Fitting a nanobody to a KTSC domain-containing protein

The starting design is a 113-residue nanobody modelled against a largely helical face of its target, a KTSC domain-containing protein from Bacteroidota. All structures and outcomes here are computed, and none has been measured.

Target: MIKHLHIIFFLFLAACNSGGSNPENADRISCGHIPENFSSYHEAISVIEKSDFKYSDDVNTTRSSWIRGARFYSCSGNEGYFIIETDNGIYIHKNMPVHVWNAFKTADSFGRFYNAYIKNNYQLLLN

Starting design: QVQLQESGGGLVQAGGSLRLSCAASGNISLVKPMGWYRQAPGKEREFVAAIADDGYTNYADSVKGRFTISRDNAKNTVYLQMNSLKPEDTAVYYCASFNSPYWGQGTQVTVSS

Structure prediction before any mutation:
Amino acid sequence: MIKHLHIIFFLFLAACNSGGSNPENADRISCGHIPENFSSYHEAISVIEKSDFKYSDDVNTTRSSWIRGARFYSCSGNEGYFIIETDNGIYIHKNMPVHVWNAFKTADSFGRFYNAYIKNNYQLLLN
Amino acid sequence: QVQLQESGGGLVQAGGSLRLSCAASGNISLVKPMGWYRQAPGKEREFVAAIADDGYTNYADSVKGRFTISRDNAKNTVYLQMNSLKPEDTAVYYCASFNSPYWGQGTQVTVSS
Repeated sequence: MIKHLHIIFFLFLAACNSGGSNPENADRISCGHIPENFSSYHEAISVIEKSDFKYSDDVNTTRSSWIRGARFYSCSGNEGYFIIETDNGIYIHKNMPVHVWNAFKTADSFGRFYNAYIKNNYQLLLN
Repeated sequence: QVQLQESGGGLVQAGGSLRLSCAASGNISLVKPMGWYRQAPGKEREFVAAIADDGYTNYADSVKGRFTISRDNAKNTVYLQMNSLKPEDTAVYYCASFNSPYWGQGTQVTVSS
């Protein structure tokens, strides 16, 4: 399966390095220190999006009528967090296999794929 | 526990057809939805096709129009009909579950020119 998403990770790091002062970058968390549990979905999304993962990737969603962004983050390279931004909200999934992410990227319809294969799976359980 | 068993691989000339099967046994509620992946020597494993519980299908661009995924729920079996095969389709083909970490052992497909 995908062992390294370092091209996306490199671009992500370059974007962070080119920015000016950003308090969120000053508090970034690396693999090994990412919390296992969260008390709200808002907290989980905020922490995960600001963490430094070994593998990260995203897909261009401009062709979707209601999906505004989709990103995948992994420490192991085998499974990870999936964050999807829609007109109805932002949702986070945990322990999504990288093979599901790779299939999602090739989908004709990101929304239909999400509803059929992801939405009811890989649930992040709150404390 | 779930076991996934692929079958139907083999050697076929370019332009030919093969039908792969993936039979699931054990706690089959853990193997929906299902998909097919493939891995050629020296390459990363890549997505081929998937089928959801409601029959929605999805295909990689490289196989659209040539491959068809289907399911027989009574037999707990997912099929991949592969038509118009090309040498580039040569790979080990794996079935996998989308909602659990189960994979089959793989079946070799070799397409000769």

Numbering runs sequentially along each chain, not by an antibody scheme. The binder's P33 in CDR1, A50, A52 and Y56 in CDR2, and F98 in CDR3 surround target Y117. In the binder's framework, Y37 and W103 meet target H99, and F47 rests on target A103. Binder D54 and K64 form salt bridges with target R112 and D108, respectively.

Each variant mutates the best binder so far, called the reference, and is compared with it.

Problem: P33 lies against target Y117, and N58 in CDR2 against target F113. Does changing P to F at position 33 and N to H at position 58 hurt binding?

Solution: Yes, predicted binding suffers. The variant has no reliable placement on the target. Two larger side chains may crowd these aromatic residues.

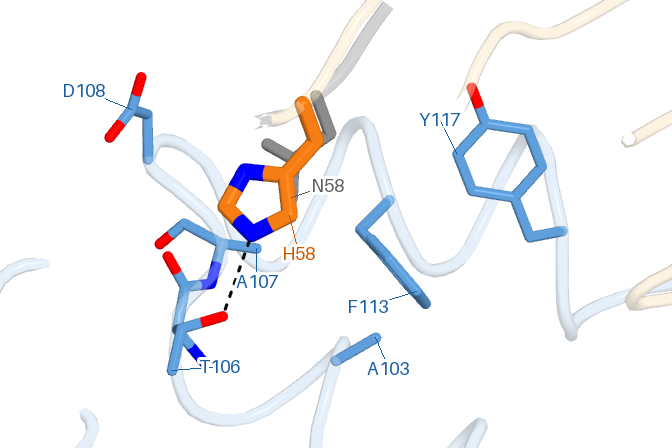
N to H at position 58 near target F113 and Y117, with the old side chain gray, the new one orange and target residues blue. Here and below, any dashes link polar atoms that lie close in one sampled model; the description keeps to bonds found in a majority of the models.

Problem: Y56 touches target R112, A116 and Y117, while F98 touches target V100, A103 and Y117. Do Y to W at position 56 and F to Y at position 98 affect binding at all?

Solution: Yes, they weaken predicted binding greatly, and no dependable pose emerges. Both remain aromatic, but the extra bulk or buried polarity may fit poorly.

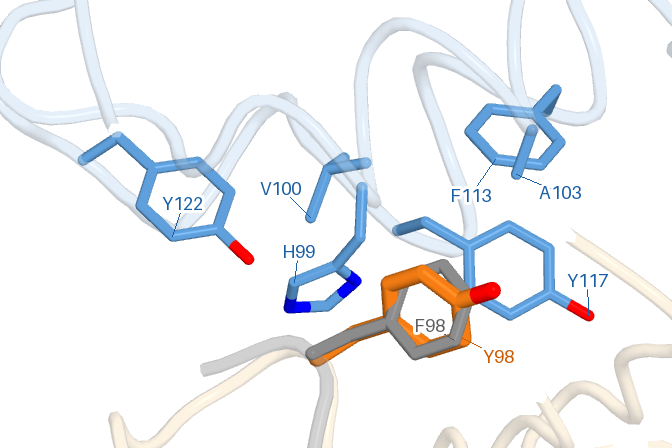
F to Y at position 98 among target H99, V100, A103 and Y117.

Problem: P33 touches target Y117. In CDR3, N99 grazes target N121 and Y122, and S100 has no lasting contact. Would P to I at position 33, N to T at position 99 and S to T at position 100 leave binding unaffected?

Solution: No, predicted binding drops, and the pose is uncertain. Proline's compact, rigid ring may matter, though three simultaneous mutations cannot establish that.

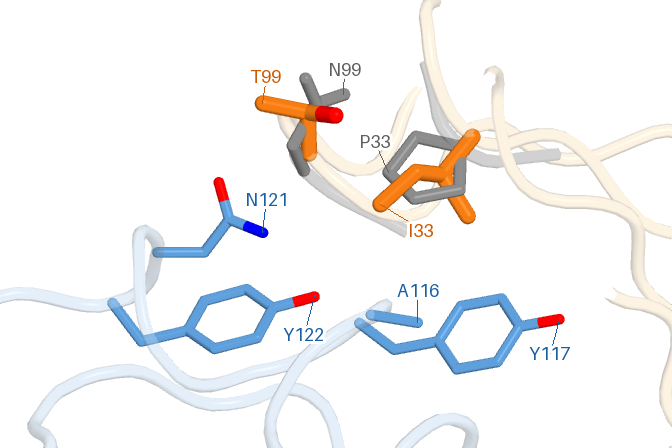
P to I at position 33 and N to T at position 99 near target Y117, N121 and Y122.

Problem: A52 and Y56 both touch target Y117 and hydrogen-bond to it through their backbones. What is the expected effect of A to I at position 52 with Y to A at position 56?

Solution: Binding is expected to diminish sharply, with no trustworthy pose. Isoleucine may crowd Y117, while alanine removes the ring covering target R112 and A116.

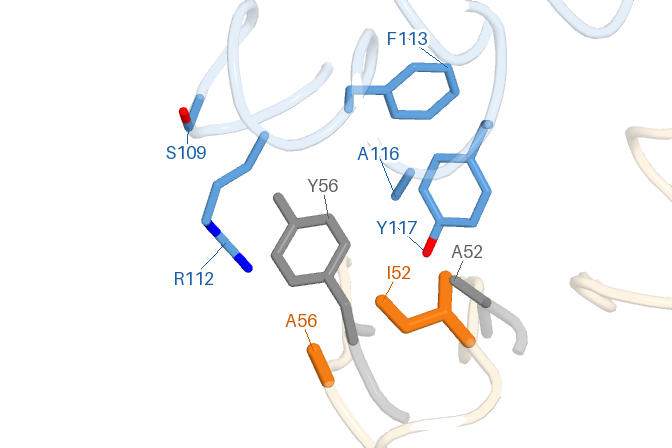
A to I at position 52 and Y to A at position 56 near target R112, A116 and Y117.

Problem: P33 and N58 contact target Y117 and F113, respectively. Do P to M at position 33 and N to I at position 58 hold the target more firmly?

Solution: No, much less firmly in the prediction, which settles on no clear pose. Added hydrophobicity seems a poor substitute for the original shapes.

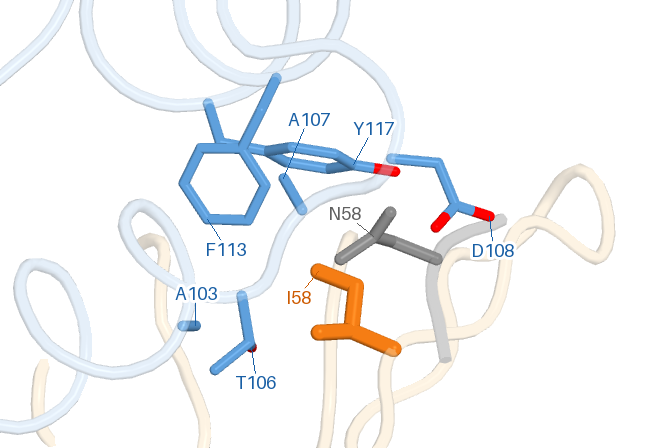
N to I at position 58 near target A103, F113 and Y117.

Problem: A50 touches target Y117 and bonds to it through the backbone, while I51 only brushes it. Can A to P at position 50 with I to V at position 51 match the reference?

Solution: No, predicted binding falls short, and placement is doubtful. Proline lacks a backbone NH and may distort the strand beside Y117.

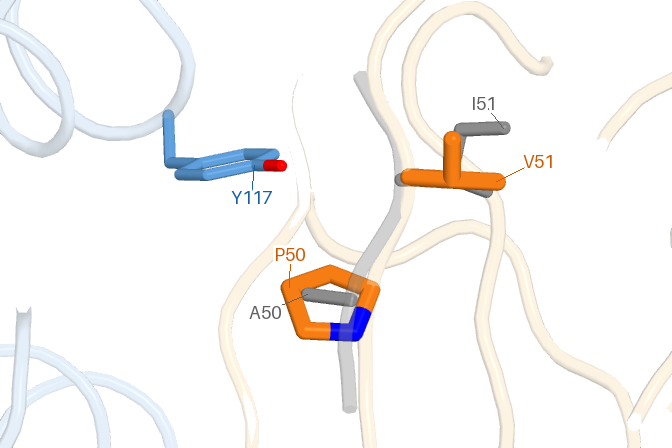
A to P at position 50 and I to V at position 51 beside target Y117.

Problem: Y56 covers target R112, A116 and Y117, while L30 in CDR1 and S100 make no stable contact. Do L to S at position 30, Y to F at position 56 and S to T at position 100 hurt binding?

Solution: No, they help predicted binding greatly, and this variant becomes the reference. F56 keeps the tyrosine's contacts, and S30 stays clear of the target. The T100 backbone bonds to target H99, binder F98 now reaches H99 too, and binder P101 meets target N78. A better-seated CDR3 may outweigh the loss of the salt bridge from binder D54, but no single mutation can take the credit.

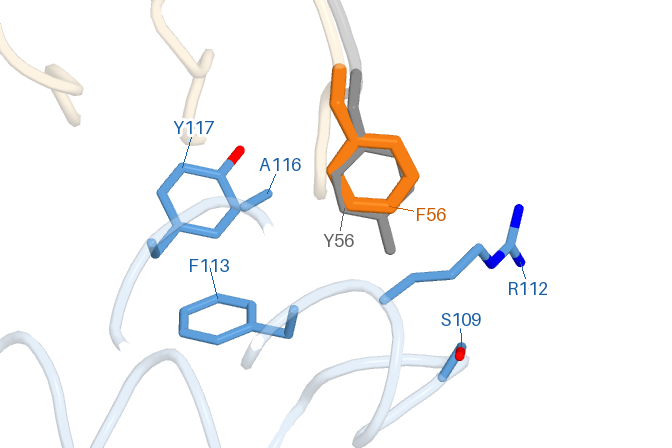
Y to F at position 56 against target R112, A116 and Y117.

Problem: F56 spans target R112, A116 and Y117, and P101 in CDR3 sits on target N78 and P97. Do F to L at position 56 and P to R at position 101 do anything to binding?

Solution: Yes, modelled binding weakens greatly. The pose shifts, L56 packs only against R112, and R101 finds no lasting partner. Binder Y37 also loses its bond to the target H99 backbone. Both original rings probably help seat the binder.

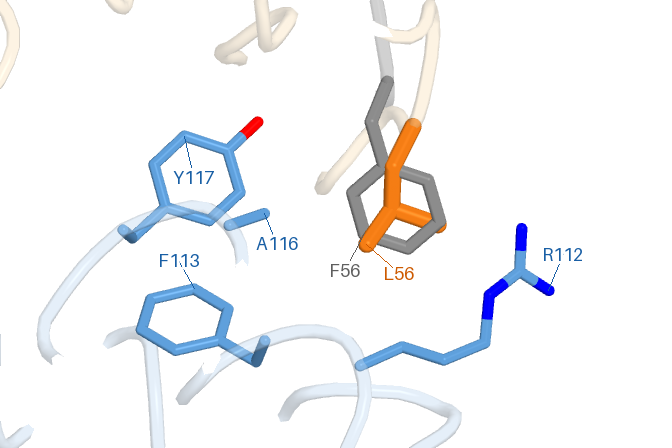
F to L at position 56 near target R112, A116 and Y117.

Problem: A50 adjoins target Y117, and F98 lies among target H99, V100 and Y117. Is it true that A to P at position 50 and F to D at position 98 leave binding unaffected?

Solution: No, predicted binding falls steeply, without a credible pose. Aspartate would put a charge in a largely nonpolar site, probably adding to any strain from proline.

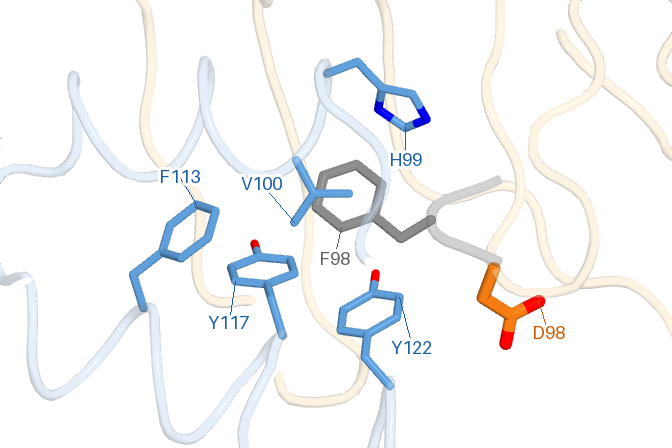
F to D at position 98, overlaid on the reference's pose, near target H99, V100 and Y117.

Problem: A50 and F98 flank target Y117, and the T100 backbone bonds to target H99. What should we expect from A to V at position 50, F to Y at position 98 and T to S at position 100?

Solution: Binding is expected to diminish. Y98 and S100 preserve the earlier contacts, but V50 loses the backbone bond to Y117. Its branched side chain may disturb that close approach.

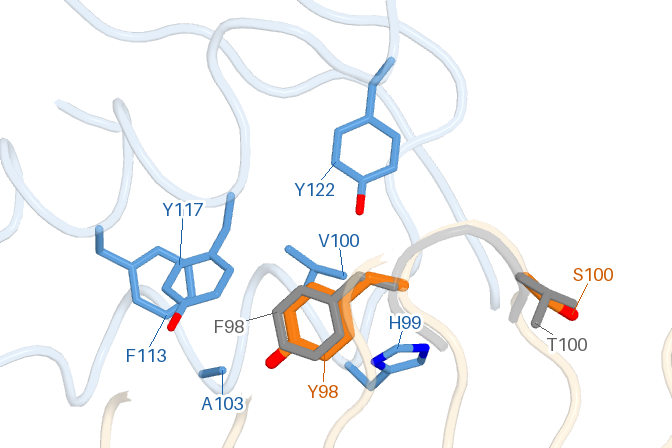
F to Y at position 98 and T to S at position 100 near target H99, V100 and Y117.

Problem: A50 touches target Y117, and P101 touches target N78 and P97. Do A to S at position 50 and P to F at position 101 give a firmer hold?

Solution: No, the computed hold is weaker. S50 gains a hydrogen bond to Y117 while binder N58 loses one, and F101 trades target N78 for E79. The new bond may merely replace the old, and removing proline may loosen CDR3.

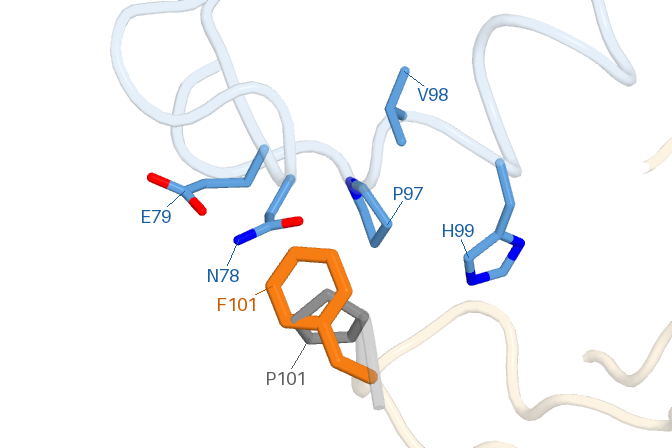
P to F at position 101 near target N78, E79 and P97.

Problem: Neither D53 in CDR2 nor N99 touches the target consistently. Do D to P at position 53 and N to S at position 99 at least match the reference?

Solution: Yes, they surpass it in predicted binding, and both carry forward. P53 stays off the target and S99 only skims target P97, so contacts do not explain the gain. Proline might steady the loop.

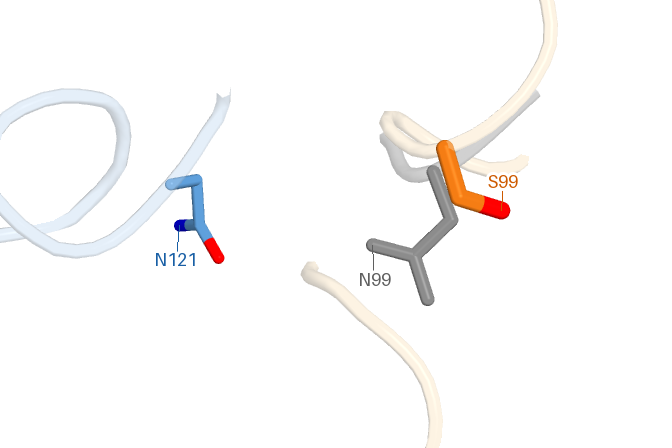
N to S at position 99 near target N121.

Problem: F56 and F98 both press on target Y117, which T57 in CDR2 just grazes. Do F to Y at position 56, T to S at position 57 and F to W at position 98 hurt binding?

Solution: Yes, predicted binding suffers badly. Y56 and S57 keep the same contacts, and W98 adds target A103 and F113. Touching more need not mean fitting better: tryptophan may be too large, or the hydroxyl at 56 unwelcome.

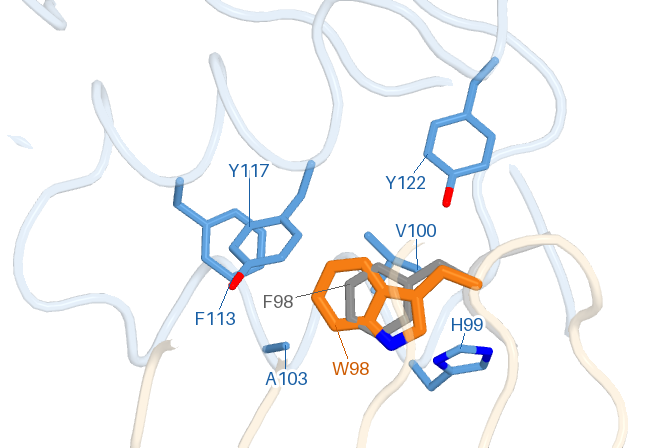
F to W at position 98 among target H99, V100, A103, F113 and Y117.

Problem: T57 brushes target Y117, and F98 contacts target H99, V100 and Y117. Do T to F at position 57 and F to I at position 98 change binding?

Solution: Yes, they weaken predicted binding greatly and leave the pose unresolved. Isoleucine is hydrophobic but probably cannot replace a flat ring, and the bulk at 57 may contribute.

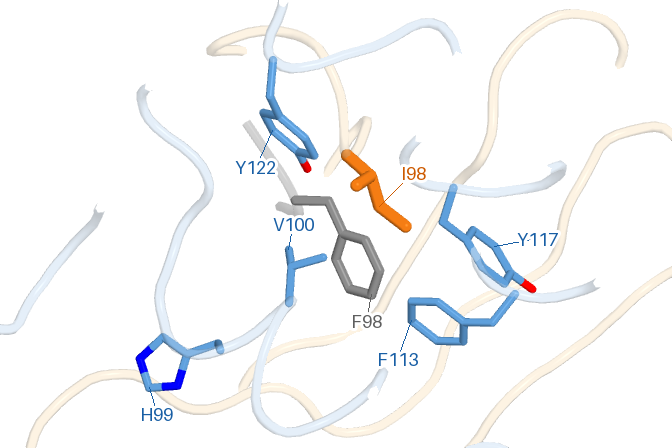
F to I at position 98 near target H99, V100 and Y117.

Problem: F56 covers target R112, A116 and Y117, and N58 now hydrogen-bonds to Y117. Would F to I at position 56 and N to I at position 58 leave binding unaffected?

Solution: No, predicted binding drops sharply. I56 loses A116, while I58 reaches target A103 and F113 but gives up the hydrogen bond. The added nonpolar contact apparently cannot repay those losses.

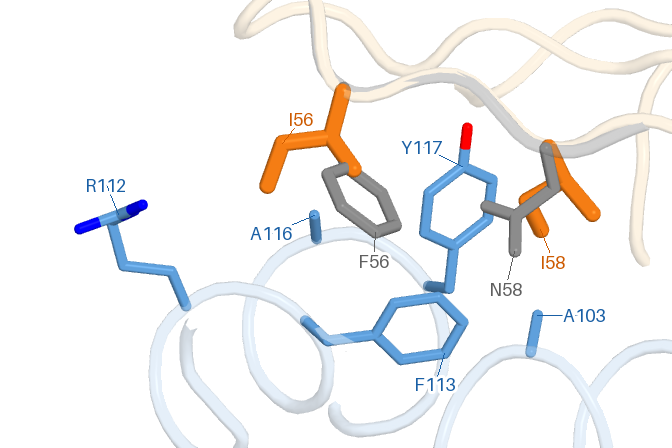
F to I at position 56 and N to I at position 58, with the old binder overlaid on the new pose, near target F113, A116 and Y117.

Problem: I51 lightly touches target Y117, and N58 packs against it and bonds to it. What is the expected effect of I to L at position 51 with N to S at position 58?

Solution: Binding is expected to improve, and this variant becomes the reference. L51 remains peripheral, while S58 bonds to Y117 through both side chain and backbone. The smaller polar residue may allow a closer fit, though L51 could also contribute.

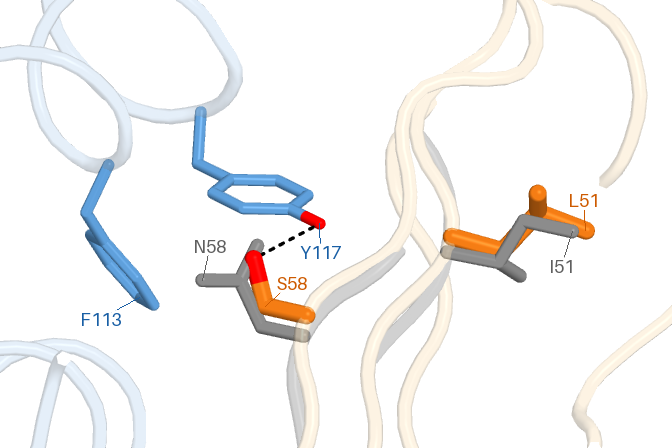
I to L at position 51 and N to S at position 58 near target F113 and Y117.

This last reference is the best design overall, carrying S30, L51, P53, F56, S58, S99 and T100. Its interface is modelled with confidence, and its predicted binding is far better than the starting design's.

Final design: QVQLQESGGGLVQAGGSLRLSCAASGNISSVKPMGWYRQAPGKEREFVAALAPDGFTSYADSVKGRFTISRDNAKNTVYLQMNSLKPEDTAVYYCASFSTPYWGQGTQVTVSS

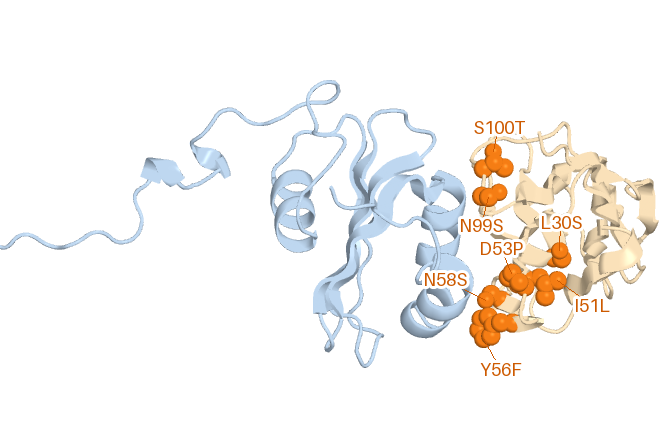
The final complex, with the target pale blue, the binder pale orange and side chains that differ from the start as orange spheres.

The predictions favor a binder that encloses target Y117, with compact P33, A50 and A52, a small polar residue at 58, and phenylalanines at 56 and 98. F56 also covers target R112 and A116, while F98 reaches target H99 and V100. Binder Y37, W103 and the T100 backbone hold target H99, with P101 against target N78. Binder F47 and K64 keep their contacts with target A103 and D108, though no variant tests them.

The predictions disfavor larger residues at 33, 50 and 52, isoleucine or histidine at 58, and the replacements tried for F56, F98 and P101. Because every variant combines mutations, these preferences are inferences. Together they suggest that this target rewards close fit and well-placed hydrogen bonds more than added bulk.